# Redesigning an antibody against endo-1,4-beta-xylanase

Our target was an Actinomycetes endo-1,4-beta-xylanase: AVATGKLSDSQYVGILNREFNSVVAENEMKWDATEPQQGRFSYTGGDRLVSHARATGMSVRGHALLWHAQQPGWAQSLSGSALRNAAINHVTQVATHFRGQIHSWDVVNEAFADGGSGGRRDSNLQRTGNDWIEAAFRAARAADPGAKLC

We started from this antibody Fv: VH: QVQLVQSGAEVKKPGASVKVSCKASGYTFTDYFISWVRQAPGQGIEWMGWILPEYGFTNYAQKVQGRVTMTTDRSTSTAYMDLRSLRSDDTAVYYCARAWDFEDRTEPDLDGLDVWGQGTTVTVSS VL: DVVMTQSPLSLPVTLGQPASISCRSSQSIEDIRGVIYLNWFQQRPGQSPRRLIYKVSNRASGVPDRFSGSGSGTDFTLKISRVEAEDVGFYYCMQFLRVPYTFGGGTKVEIK

Every structure and outcome you will meet was computed, and none was measured in an assay.

## H:F33E and H:L110I

The first variant carried H:F33E and H:L110I (H: and L: mark the heavy and light chains, target residues have no prefix, and each chain is numbered sequentially). H:Phe33 grazed Ala142, while H:Leu110 brushed Arg99 and Ala142.

The calculation strongly disfavored the pair, and we kept the starting design. No reliable pose emerged, so contacts could not tell us which mutation was responsible.

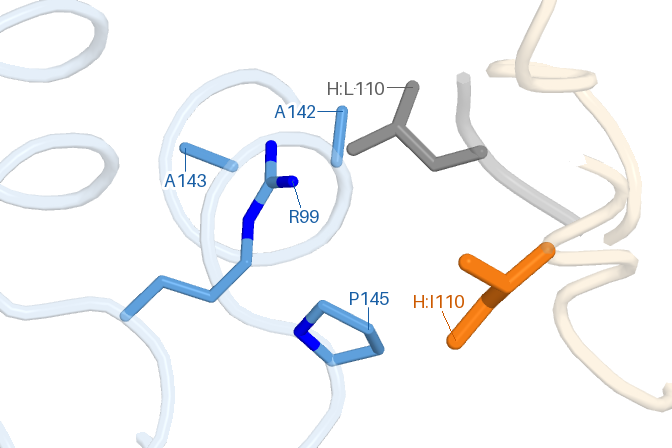
H:L110I is overlaid on the earlier pose, with the old side chain gray, the new one orange, and target residues Arg99, Ala142, Ala143 and Pro145 blue. In every panel, a dashed line is a polar contact in that particular model; a bond that most other predictions lack is treated as absent in the text.

## H:R105K

Next came H:R105K, at an arginine with no lasting target contact. Predicted binding was unchanged, and the arginine stayed. The lysine only skimmed Arg141, suggesting a peripheral position.

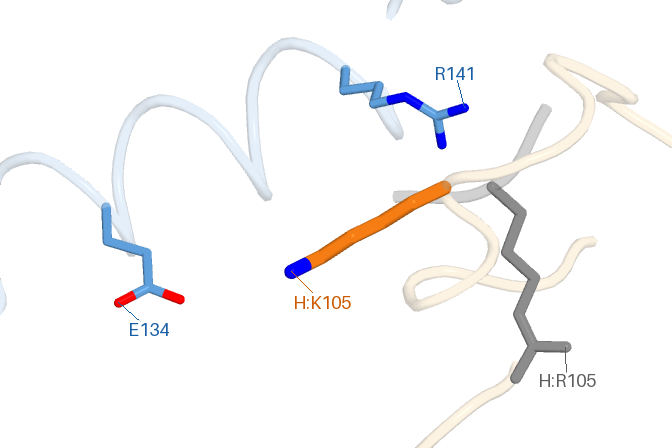
H:R105K is shown with Glu134 and Arg141.

## H:F57I and L:Y101F

H:F57I replaced a ring lying against Asn85, Ile88 and Asn89, while L:Y101F removed the hydroxyl from a tyrosine hydrogen-bonded to Arg99.

This variant was predicted to bind more tightly and became the best design so far. H:Ile57 settled against Ile88 and Ala139, and L:Phe101 against Arg99. Elsewhere, hydrogen bonds to Gln93 disappeared, but H:Tyr55 reached Ala135 and L:Arg33 bonded to the Gly146 backbone. Isoleucine may have suited that nonpolar helical patch, although neither mutation was tested alone.

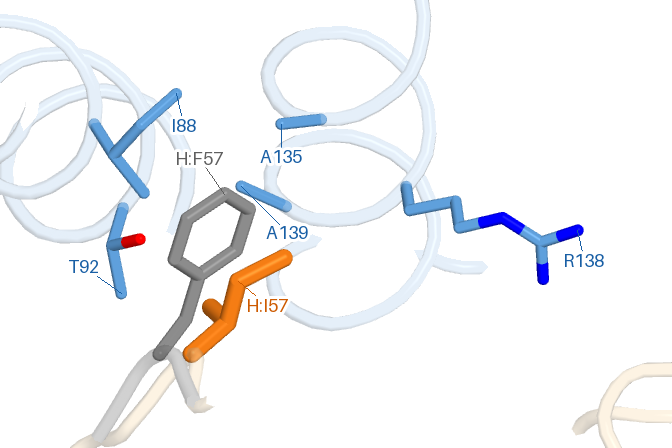
H:F57I is overlaid on the variant's pose near Ile88, Thr92 and Ala139.

## H:Y55Q

H:Y55Q removed a ring that rested on Asp131, Glu134 and Ala135 and hydrogen-bonded to Glu134. The mutation was predicted to be neutral and was not kept. Glutamine lay against Ala135 and Arg138, perhaps compensating for the lost contacts.

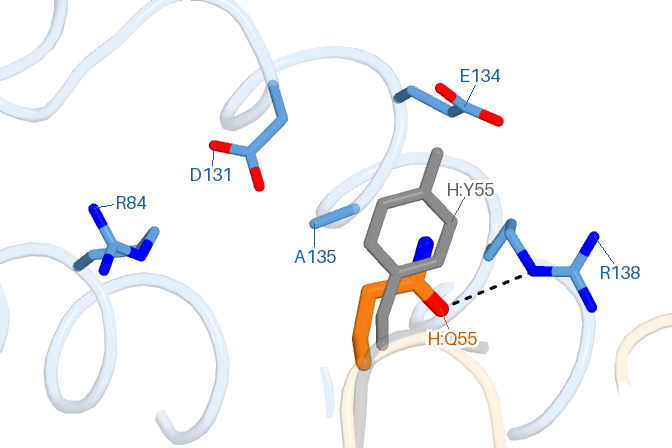
H:Y55Q appears with Asp131, Glu134, Ala135 and Arg138.

## H:P108Y

With H:P108Y, a large aromatic replaced a proline that had no steady hold on the target. The modelled interaction stayed about as strong, so proline remained. Tyrosine found no stable partner either, which probably explained the result.

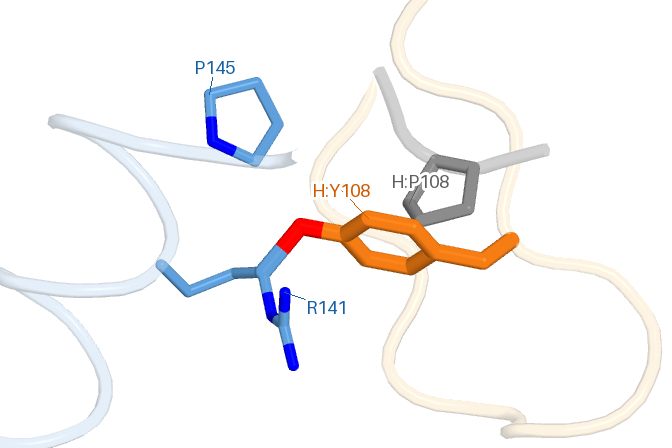
H:P108Y is overlaid on the variant's pose with Arg141 and Pro145.

## H:F33Y and H:Y55R

H:F33Y added a hydroxyl to the ring now resting on Ala142. H:Y55R put a positive charge where tyrosine met Asp131, Glu134 and Ala135.

Predicted binding was sharply reduced, and both mutations were dropped. The antibody shifted, leaving neither new residue in steady contact. Either crowding near Ala142 or a poor fit of the arginine could have displaced it.

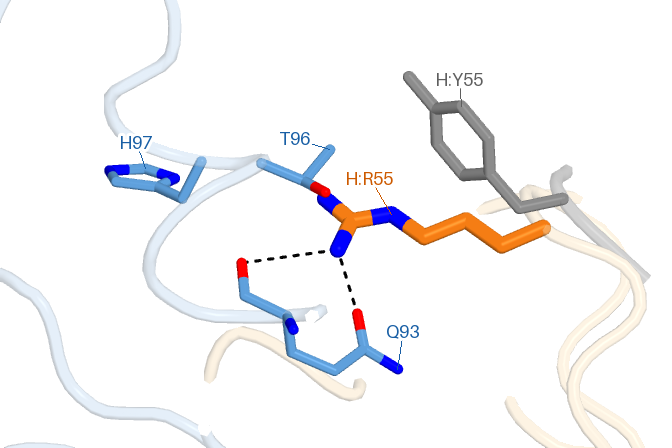
H:Y55R is overlaid on the variant's pose with Gln93, Thr96 and His97.

## H:G56L, H:T58Y and H:N59Y

Then H:G56L, H:T58Y and H:N59Y enlarged CDR-H2. H:Gly56 had no regular partner, H:Thr58 grazed Thr92, and H:Asn59 leaned on Thr92 while hydrogen-bonding to Thr96.

The modelled interaction got stronger, and we carried all three forward. H:Tyr59 spread across Thr92, Gln93 and Thr96, whereas H:Leu56 and H:Tyr58 made only glancing contact. A broad ring covering the helix was a plausible reason, but no variant isolated it.

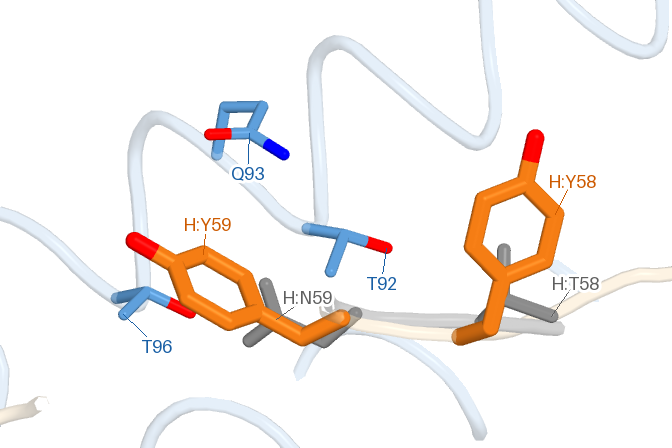
H:N59Y and H:T58Y are shown with Thr92, Gln93 and Thr96.

## H:F33K

What about H:F33K, which exchanged the phenyl ring on Ala142 for a flexible, charged chain?

The calculation favored it, making this the best design so far. Lysine kept the packing on Ala142 and added a hydrogen bond to its backbone, near the end of a helix. That bond apparently outweighed the nearby positive charge of Arg99 and a lost salt bridge between H:Glu103 and Arg138. Of the earlier replacements, a charged glutamate could not have donated this bond, and tyrosine may have been too rigid.

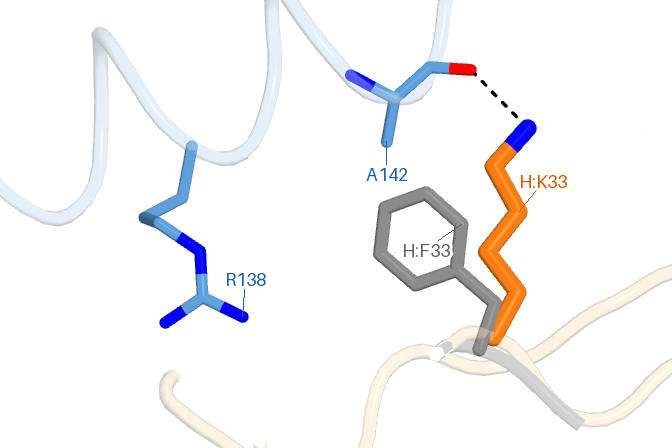
H:F33K appears with Arg138 and Ala142.

## H:L56G

H:L56G reverted a leucine that brushed Asn85 and Ile88. Predicted binding held steady, and leucine stayed. Glycine still grazed Ile88, so the larger side chain had probably contributed little.

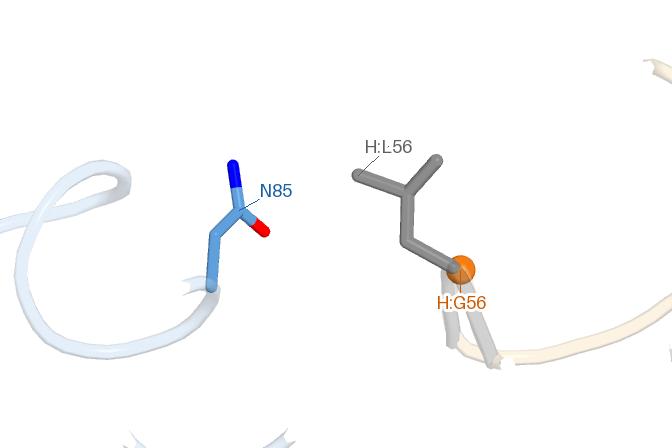
H:L56G is shown with Asn85.

## L:E30D

In CDR-L1, L:E30D shortened a glutamate that just reached Arg54. The calculation had no real preference, so we retained glutamate. Aspartate did form a salt bridge with Arg54, but the cost of shedding water may have cancelled its benefit.

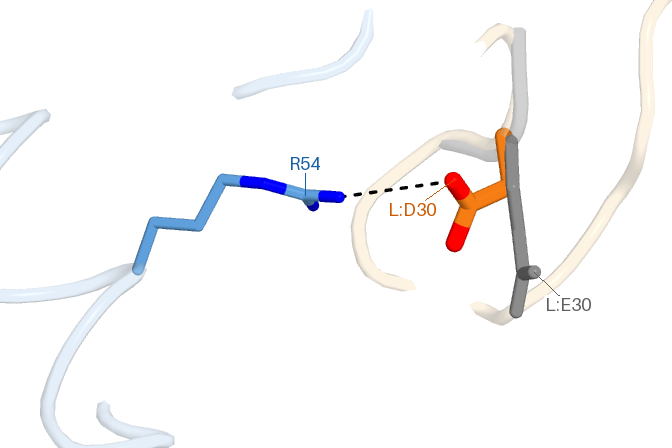
L:E30D is shown with Arg54.

## H:I57L, L:I32T and L:F101H

This variant combined H:I57L, L:I32T and L:F101H. H:Ile57 now sat on Arg138 and Ala139, and L:Phe101 on Arg99. L:Ile32 lay along the loop from Gly100 to His103, bonded backbone to backbone with Gly100.

It was predicted to bind far more weakly and was discarded. H:Leu57 preserved its contacts, but L:His101 hardly reached Arg99, and L:Thr32 lost the backbone bond, keeping only Gln101. The smaller, polar threonine may have loosened the grip on that loop, though the other mutations could have contributed.

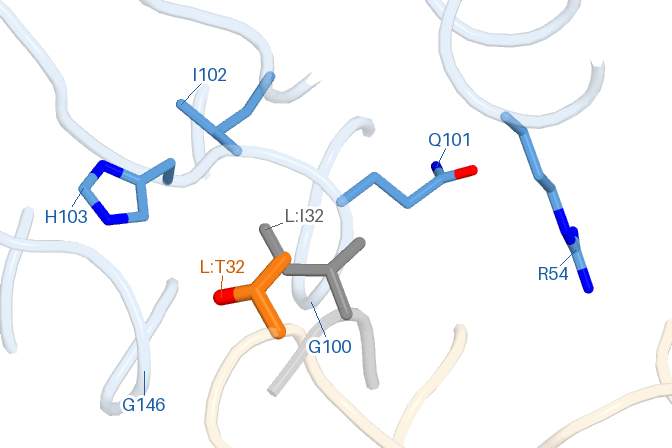
L:I32T appears with Gly100, Gln101, Ile102 and His103.

## H:L56G and H:D114A

H:L56G returned with H:D114A, removing the leucine that skimmed Asn85 and Ile88 and an aspartate without steady contact. Together they were predicted to be neutral, and neither was adopted. H:Gly56 brushed Ile88 and H:Ala114 stayed unengaged, consistent with minor roles.

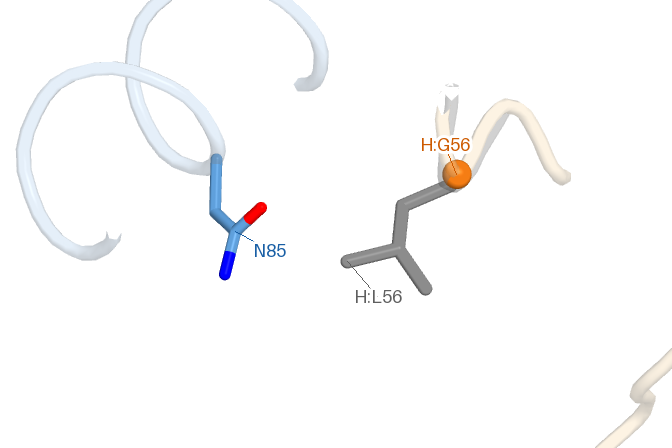
H:L56G is drawn beside Asn85.

## H:Y55M, H:I57M and L:I32T

H:Y55M and H:I57M replaced side chains covering the surface from Asp131 to Ala139, while L:I32T again altered the partner of Gly100 through His103.

The combination was predicted to be strongly deleterious and was set aside. H:Met55 met Ile88 and Ala135 without bonding to Glu134, H:Met57 kept only Ala139, and L:Thr32 only His103. H:Thr30 and H:Leu52 also let go of Arg138. Both variants containing L:I32T had now lost the Gly100 bond and fared poorly, implicating that mutation without isolating it.

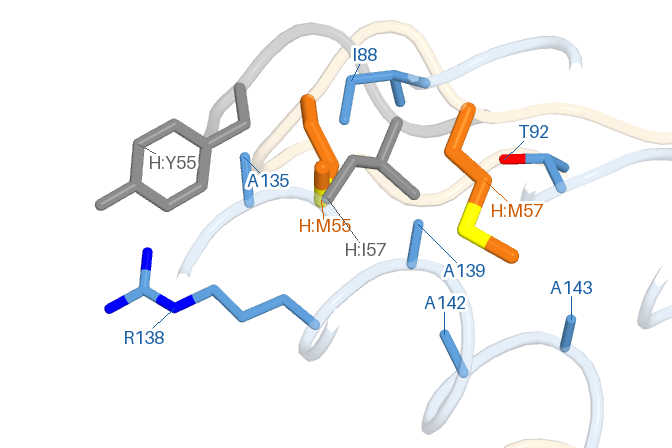
H:Y55M and H:I57M appear with Ile88, Ala135, Arg138 and Ala139.

## H:P108G and L:F101N

H:P108G removed a proline grazing Pro145, and L:F101N removed the ring against Arg99. Predicted binding was essentially unchanged, as was the best design so far. Neither new residue held a contact, but L:Leu97 packed against Arg99, possibly standing in for the ring.

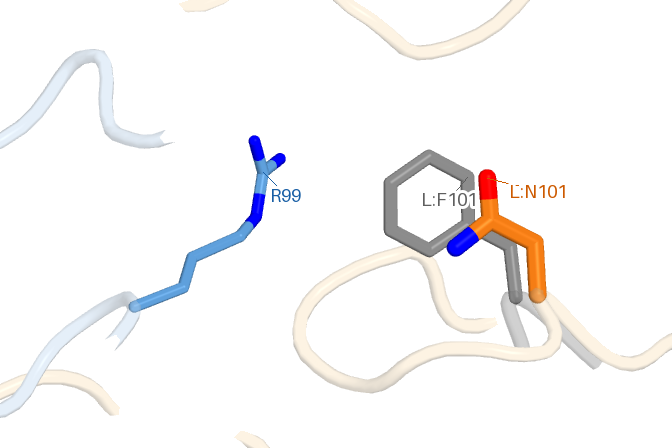
L:F101N is shown with Arg99.

## H:L56G, H:A99P and H:W100P

Here H:L56G, at the leucine brushing Asn85 and Ile88, joined H:A99P and H:W100P, at CDR-H3 residues without lasting target contact. The calculation neither favored nor disfavored the set, and it was not kept. Glycine grazed Ile88 and neither proline engaged the target, perhaps explaining the tolerance.

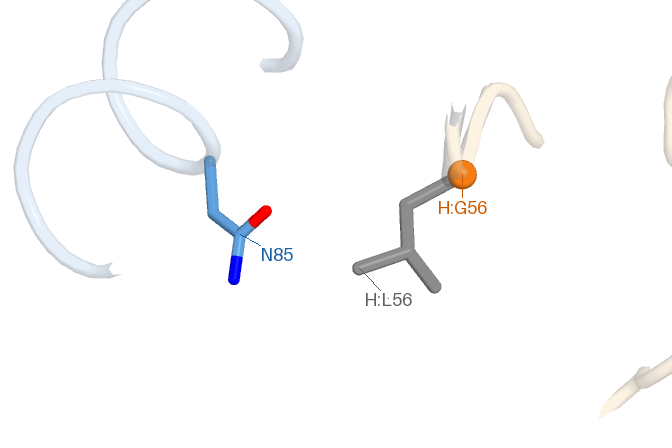
H:L56G appears alongside Asn85.

## The design with H:F33K, H:G56L, H:F57I, H:T58Y, H:N59Y and L:Y101F

The overall best design emerged when H:F33K was added. It had a confidently modelled interface and was predicted to bind far more tightly than the start.

Its sequence was: VH: QVQLVQSGAEVKKPGASVKVSCKASGYTFTDYKISWVRQAPGQGIEWMGWILPEYLIYYYAQKVQGRVTMTTDRSTSTAYMDLRSLRSDDTAVYYCARAWDFEDRTEPDLDGLDVWGQGTTVTVSS VL: DVVMTQSPLSLPVTLGQPASISCRSSQSIEDIRGVIYLNWFQQRPGQSPRRLIYKVSNRASGVPDRFSGSGSGTDFTLKISRVEAEDVGFYYCMQFLRVPFTFGGGTKVEIK

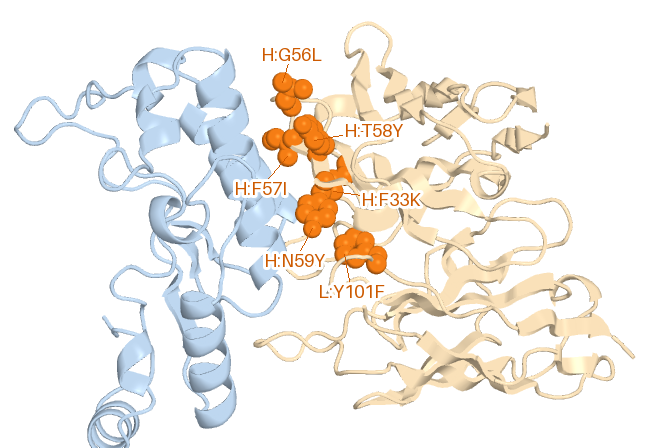
The final complex shows the target in pale blue and the binder in pale orange, with mutated side chains as orange spheres.

So what did this target want? Along its helices, the predictions favored a flexible hydrogen-bond donor, H:Lys33, at the Ala142 backbone, the only gain traced to a single mutation. Within combinations, they favored aliphatic H:Ile57 against Arg138 and Ala139, and aromatic H:Tyr59 across Thr92, Gln93 and Thr96. H:Tyr55 covered Glu134 and Ala135, though glutamine served about equally.

At the target's loop, the predictions appeared to favor hydrophobic L:Ile32 with its backbone bond to Gly100. Arg99 was held by acidic H:Asp111 and the CDR-L3 backbone, while the L:Phe101 ring seemed dispensable.

The calculations argued against combinations that put threonine in place of L:Ile32, or glutamate or tyrosine at heavy-chain position 33. Peripheral bulk and an added salt bridge to Arg54 brought no predicted gain.